Q: What surface of the target does this antibody Fv cover?

A: The target is a bacterial ABC-type transport auxiliary lipoprotein component domain-containing protein. The Fv lies across several strands and their adjoining loops, a surface that mixes charged side chains, small hydrophobic patches and exposed backbone. Every structure and binding effect here is a computed prediction, not a measurement.

Q: The target sequence is: MNTFWKFQAAAAALLLAAACSIIPESEPVQLLDPQLPSPSAAGQSVAWTLNVTRPESDPARDSSRVLVRTGEGRLQVHATARWVAAAPELLRTRLVRYLRDSQRIAQVSAGAAGMDRTLALDLRAFELVETDDGRLEAEIRLEARLYDSRSAELMARQLFQARRAIGGAGAAEIVDGFESVFGEVIPALADWLSD

The starting Fv, numbered sequentially along each chain, is: VH: QVQLVQSGAEVKKPGASVKVSCKASGYTFTDLSIHWVRQAPGQGLEWMGRIKPGDGDTKYAPRLQDRVTMTRDTSTSTVYMELSSLRSEDTAVYYCARNDYRLKGSSGALAYWGQGTTVTVSS VL: DVVMTQSPLSLPVTLGQPASISCKSSQSLLLTEPYTLLNWFQQRPGQSPRRLIYKGSNRASGVPDRFSGSGSGTDFTLKISRVEAEDVGVYYCMQTMNEPYTFGQGTRLEIK

Computed backbone of the complex, before any changes:
Amino acid sequence: MNTFWKFQAAAAALLLAAACSIIPESEPVQLLDPQLPSPSAAGQSVAWTLNVTRPESDPARDSSRVLVRTGEGRLQVHATARWVAAAPELLRTRLVRYLRDSQRIAQVSAGAAGMDRTLALDLRAFELVETDDGRLEAEIRLEARLYDSRSAELMARQLFQARRAIGGAGAAEIVDGFESVFGEVIPALADWLSD
Amino acid sequence: QVQLVQSGAEVKKPGASVKVSCKASGYTFTDLSIHWVRQAPGQGLEWMGRIKPGDGDTKYAPRLQDRVTMTRDTSTSTVYMELSSLRSEDTAVYYCARNDYRLKGSSGALAYWGQGTTVTVSS
Amino acid sequence: DVVMTQSPLSLPVTLGQPASISCKSSQSLLLTEPYTLLNWFQQRPGQSPRRLIYKGSNRASGVPDRFSGSGSGTDFTLKISRVEAEDVGVYYCMQTMNEPYTFGQGTRLEIK
């Protein structure tokens, strides 16, 4: 175990270090920030104020991971794309901004107390879906419940959903698909709130 | 048994059109997209586009989109590919191909191929 | 369009020896771990293409286990552990990450 063994142990350590240095690096991650077009001028306006609570979802969806539903009850994670924020917060931010810009509601807050009504959201799908023939679609499915903030009485309930085929699974195609499904779901939810 | 049976060979002049058929059997025709791929003599494979027979949805390769049309007839379980304004470089074997079902555990593109249809474009 | 580049374009091999074909894409084909949207096809002389490998490394039904696919997000390899006479033909990789689907140029495998 003298000098000869010390050289062999050192050589083995160097070979292990060299093997670690050839491990492939992970793919770069792209942050996806789908937007909506500015809303049209309000044709109908309400005088009451709205609080939008953070949407509820299951834990897998409450993240910035871009989910892929591949069937057989599997929900997988896109390897190289992430949302800029957790999906529930991304949806709330886009909805609140849209409602404020549309001027359909007197005041809209994201979590502030003292509003006349509260919108509770249950985010049931916010993902890519593999169709039966192996292609992808962008999907949002959302339950909205409107409450009187003082009485906690349920005033209205509605399901909203949209799916759009995408031309691929790259960052640009995912963003385009989700901008399309946002452009369907969010205006429909805004219209529903103004009824 | 899944089968894709294509129409026979065609000889065309430049400027004409060709319409190739692909008759599908052994599965529910409306469920899965049919793709078209061509191969010029001694050359590689070129994807031309696809059609989903259930709703007629199509997507074409950008280089061909002005000249290619895909249609289907659900009553005969047949897809058609029509290529117009033919040129000599359109001389090729034309294949139809189908994806697998996602749920069969061997999902993937172009799992089943037709026998091919030779189209010759000559003056 | 995603560019797919194969090498070598011509591959003479001695019967019973291994063969290896490389395919590179101009962008990542990784959808979810471990799945890549990369397929391999074999075209025997005078025949239609036949799918060998899908989603990067999965053998299609009826494909002998001497065929295997491996790779990363942009670099892919098809291996034949022991080449047989029936393996003569042209091999293509194809990506399905984006439409239009695109193929490599093909690798002609021949017996020496």

Each mutant is compared with the baseline, the best design so far. What does light Y35F do?

A: Computed binding goes up, and this mutant becomes the baseline. The CDR-L1 residue only grazes target Q76, with or without its hydroxyl, so the contacts don't explain the gain.

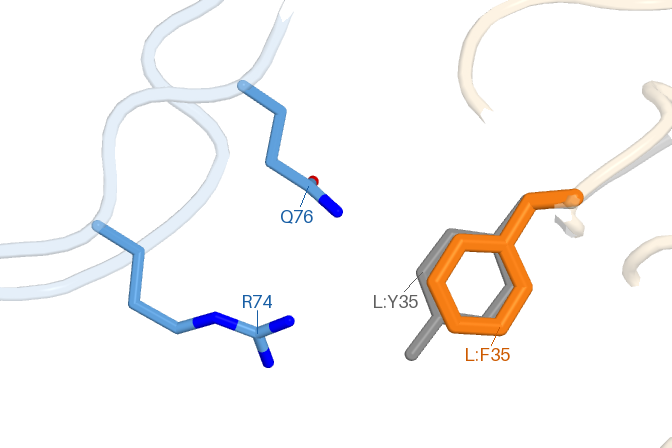
Light Y35F beside target R74 and Q76, with the old side chain gray, the new one orange and target residues blue. Throughout, dashed lines are the polar contacts of just the one model drawn; the text counts only contacts that most of the models share.

Q: What about heavy R102Y with light E33L and E99W?

A: Computed binding goes down sharply, so the baseline stays. In CDR-H3, heavy R102 forms a salt bridge with target D132 and lies against E130 and T131. Light E33 skims target Q76 and V77, while light E99 shares a backbone hydrogen bond with G167. Losing the arginine's charge plausibly hurts, but the mutant has no reliable modelled placement to check this against.

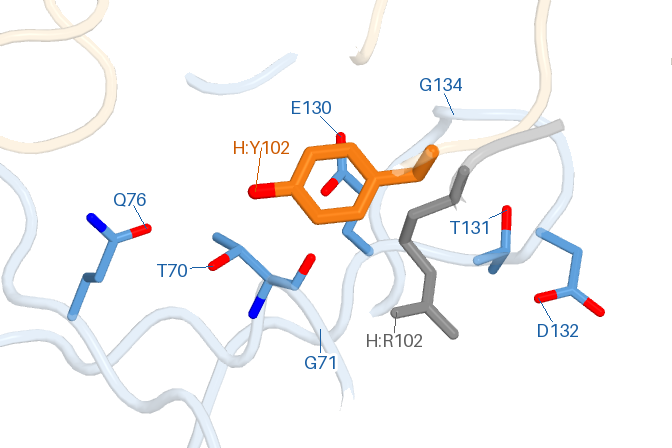
Heavy R102Y, overlaid on the baseline pose, near target E130, T131 and D132.

Q: And heavy L32Y and S33T with light N98Q?

A: They bring a large drop in computed binding. In the baseline's CDR-H1, heavy L32 rests against target D133 and heavy S33 hydrogen-bonds to it. Light N98, in CDR-L3, bonds to the backbone of target G170. All three replacements are larger and may crowd these contacts, though their positions are uncertain.

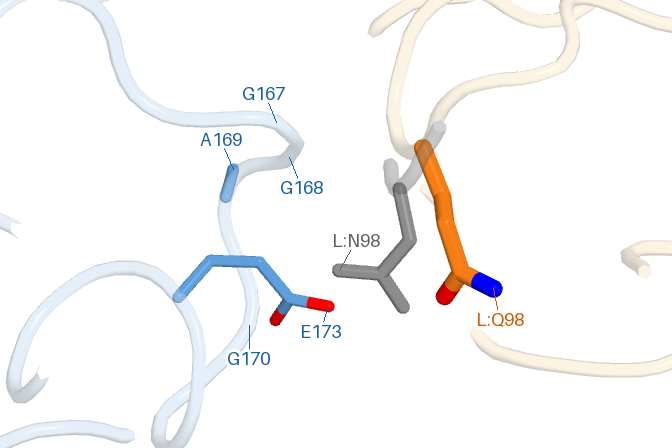
Light N98Q beside target G167 to G170 and E173.

Q: How does light E33Y with light E99H fare?

A: Computed binding falls steeply, and no dependable pose emerges. Light E33 had only a glancing contact with target Q76 and V77, whereas light E99 sat against G167, bonded backbone to backbone. Rings may fit these sites less well than flexible glutamates, but either mutation could be responsible.

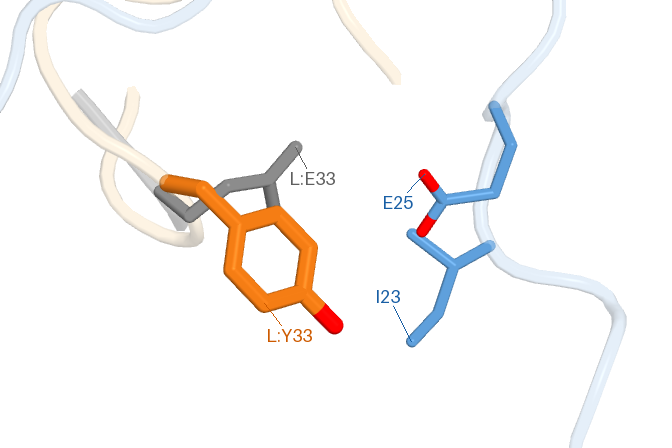
Light E33Y with target I23 and E25.

Q: What happens with light T32L, M97Y and E99Y?

A: Here too, computed binding goes far down. Light T32 in CDR-L1 nestles against target V68, Q76 and V77. In CDR-L3, light M97 and E99 pair their backbones with target A169 and G167. Such bonds need a close approach, which extra bulk might prevent, although the new contacts cannot be modelled with confidence.

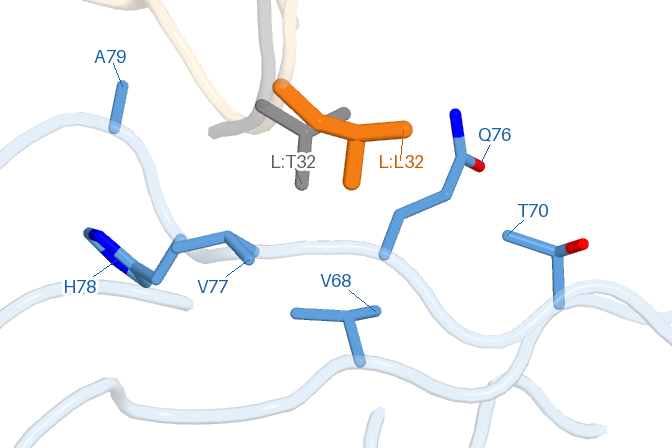
Light T32L among target V68, Q76, V77 and A79.

Q: What about heavy S107Y with light T32P?

A: The pair lowers computed binding greatly and leaves the pose unresolved. In the baseline, heavy S107 in CDR-H3 hydrogen-bonds to target E130, and light T32 sits on the strands around V68. Tyrosine may be too long to keep the serine's bond, and proline, which restricts the backbone, could reshape CDR-L1.

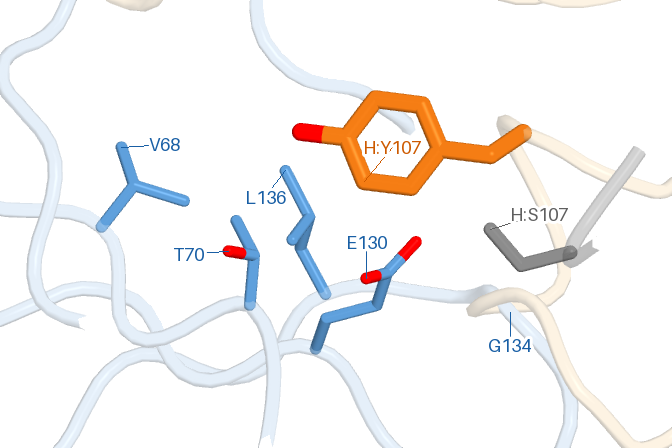
Heavy S107Y, overlaid on the baseline pose, near target E130, G134 and L136.

Q: And heavy K52Y with light F35N and E99Q?

A: Computed binding goes up, and all three mutations enter the baseline. Heavy K52 in CDR-H2 held a positive charge near target R135. Tyrosine instead lies against R135 and D133, plausibly exchanging repulsion for packing. Light N35 just brushes target Q76, as the phenylalanine did, and light Q99 still touches G167 but loses the backbone bond.

The pose also shifts. Heavy K104 gains a salt bridge to target D132, heavy G105 a backbone bond to T131, and light T32 a hydrogen bond to Q76. Meanwhile heavy S33 loses its backbone bond to target D133, and heavy R102 its packing against E130 and T131. No single mutation can take the credit.

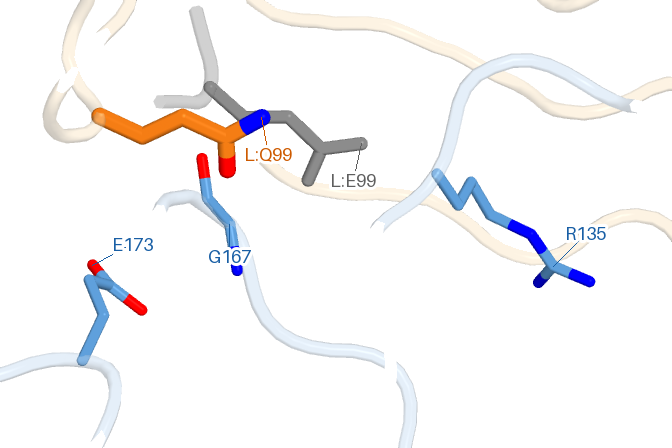
Light E99Q with target R135, G167 and E173.

Q: What do light L31I and T32N do?

A: They send computed binding well down, with no trustworthy pose. Light L31 pairs its backbone with target A79, and light T32 now both packs against Q76 and hydrogen-bonds to it. Isoleucine's branching near the backbone might disturb that pairing, while asparagine lacks the methyl group that probably suits target V68 and V77.

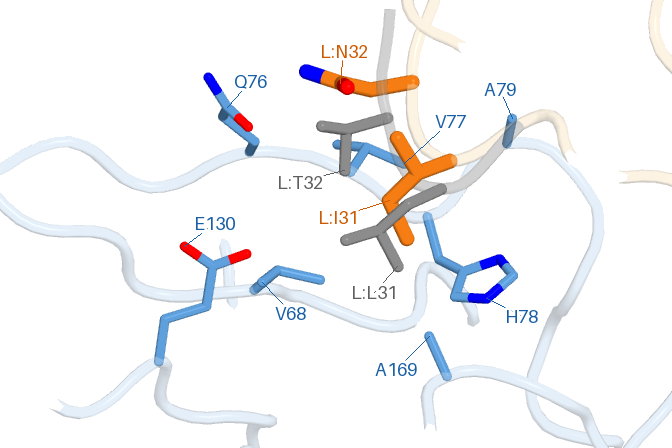
Light L31I and T32N near target V68, Q76, V77 and A79.

Q: How about heavy G105Y alone?

A: Computed binding is essentially unchanged, so the baseline keeps glycine. That CDR-H3 glycine shares a backbone hydrogen bond with target T131, whereas tyrosine lies across E130, G134, R135 and L136. There seems to be room for a ring, but its packing may only offset the lost bond.

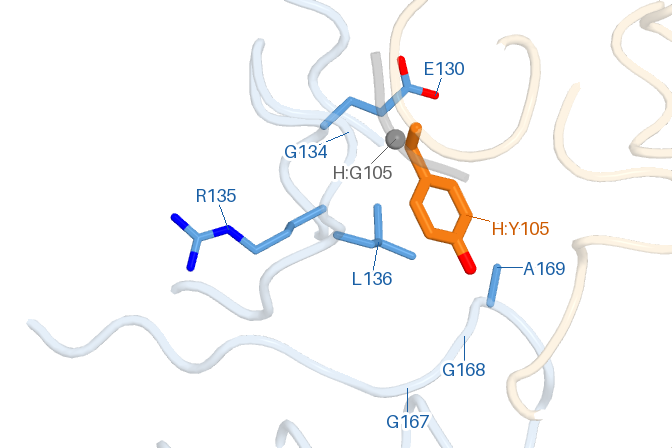
Heavy G105Y with target E130, G134, R135 and L136.

Q: And heavy K104N with light L31N and T32H?

A: There is a large fall in computed binding. Heavy K104 in CDR-H3 touches target T131 and forms a salt bridge with D132, which neutral asparagine cannot do. The light mutations alter the residues that hold target A79 and the patch around V68. Either site could matter, since the mutant's placement is unclear.

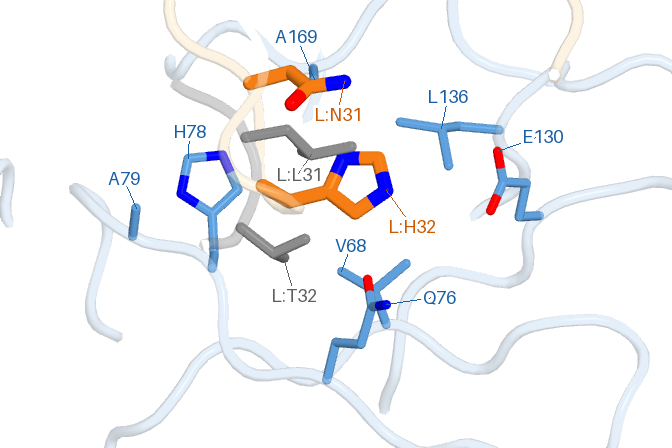
Light L31N and T32H near target V68, Q76, A79 and L136.

Q: What about heavy S107R with light N98F?

A: Computed binding goes up strongly, making this the baseline. Heavy S107 had no persistent contact in the preceding baseline, but arginine forms a salt bridge with target E130 and lies along G134 and L136. Its charged tip and long aliphatic stem seem well matched to an acid beside a hydrophobic residue. Light F98 rests on target G170 in place of the asparagine's hydrogen bond, and glycine leaves backbone accessible to a flat ring.

As the pose shifts, heavy K59 meets target I166 and G167, and heavy N99 gains a hydrogen bond to D133. Salt bridges from heavy D57 to target R135 and heavy K104 to D132 disappear, as does heavy G105's bond to T131. The two mutations' shares cannot be separated.

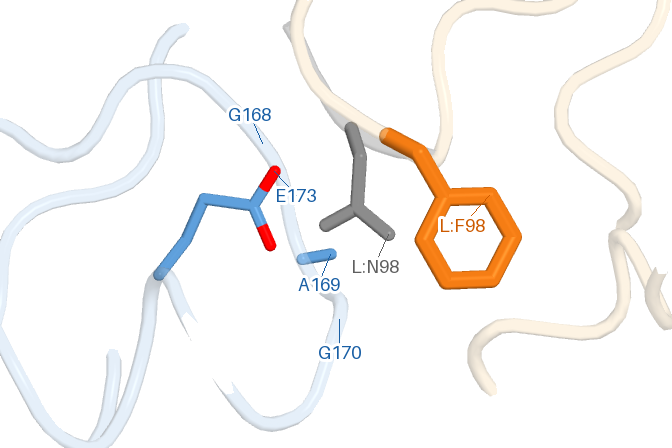
Light N98F beside target G168, A169, G170 and E173.

Q: What comes of heavy R50K and R102G with light T32I?

A: Computed binding drops a long way. Heavy R102 had a salt bridge to target E130 and a backbone bond to D132, while glycine makes no lasting contact. Light I32 still touches target V68 and Q76 but loses V77 and the hydrogen bond to Q76. Heavy R50 in CDR-H2 sat near the like-charged target R135, which lysine only grazes. Elsewhere, heavy N99 loses a bond to target D133. These losses probably outweigh any eased repulsion.

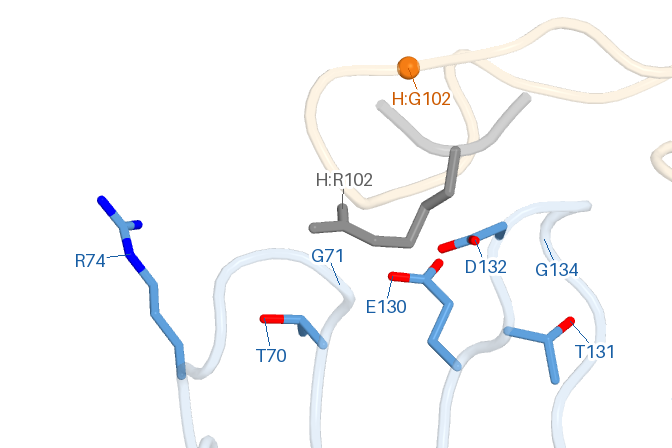
Heavy R102G near target E130, T131 and D132.

Q: And heavy S33Y with heavy R107H?

A: Together they take computed binding far down, leaving no reliable pose. Heavy S33 hydrogen-bonds to target D133, where tyrosine may not fit. Histidine is shorter than arginine and mostly neutral, so it is unlikely to keep heavy R107's salt bridge to target E130.

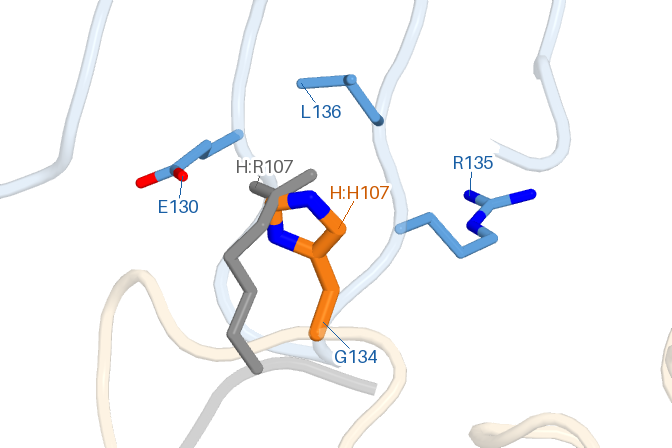
Heavy R107H with target E130, G134, R135 and L136.

Q: What about heavy I34L with light T32G and M97L?

A: Computed binding is much lower, and the new contacts are uncertain. Heavy I34 in CDR-H1 has no consistent target contact. Glycine removes the side chain that light T32 sets against target V68, Q76 and V77. Light M97 rests on target A169 and pairs with the backbones of A169 and G170, an arrangement that branched leucine might disturb.

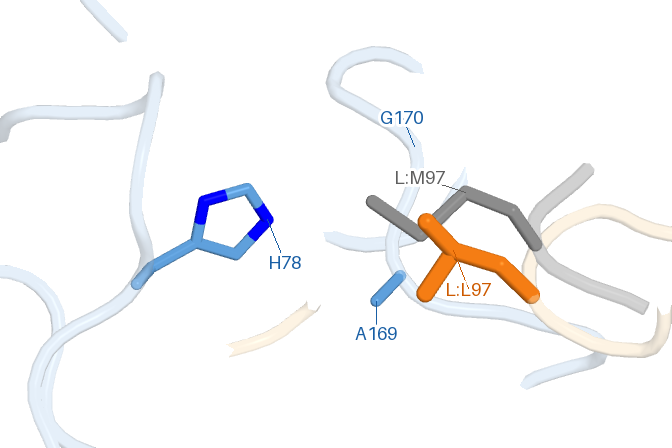
Light M97L near target H78, A169 and G170.

Q: Which design ranks highest overall?

A: The one carrying heavy K52Y and S107R with light Y35N, N98F and E99Q. Its computed binding is far above the start's, and its interface is predicted with confidence. Its sequence is: VH: QVQLVQSGAEVKKPGASVKVSCKASGYTFTDLSIHWVRQAPGQGLEWMGRIYPGDGDTKYAPRLQDRVTMTRDTSTSTVYMELSSLRSEDTAVYYCARNDYRLKGSRGALAYWGQGTTVTVSS VL: DVVMTQSPLSLPVTLGQPASISCKSSQSLLLTEPNTLLNWFQQRPGQSPRRLIYKGSNRASGVPDRFSGSGSGTDFTLKISRVEAEDVGVYYCMQTMFQPYTFGQGTRLEIK

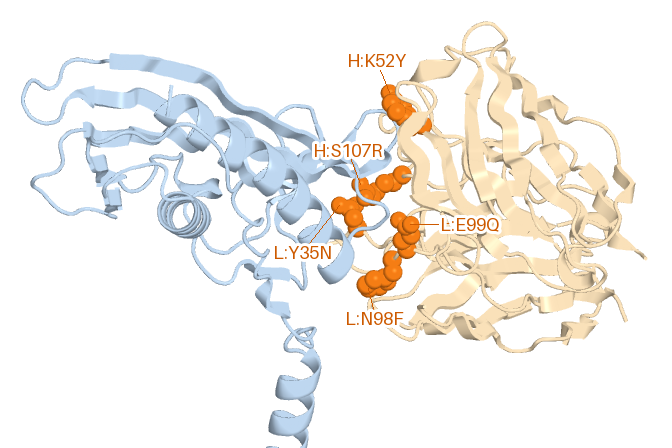
The whole final complex, with the target pale blue, the binder pale orange and side chains that differ from the start as orange spheres.

Q: So what does this target want from a binder?

A: Along the acidic stretch from target E130 to D133, the predictions favor arginines at heavy 102 and 107 and small hydrogen-bonding residues, heavy S33 and N99. Beside target R135, they lean toward tyrosine over lysine at heavy 52.

On the light chain, they favor L31 at target A79, and T32, compact and bearing a hydroxyl, at V68, Q76 and V77. Light M97, F98 and Q99 cover the target's glycine-rich loop from G167 to G170 with a flexible hydrophobic chain, a ring and a neutral amide.

The predictions argue against removing either arginine, enlarging heavy S33, putting a ring at light 99, or replacing light L31, T32 or M97. Each of those changes comes alongside other mutations, so the evidence against any one is indirect.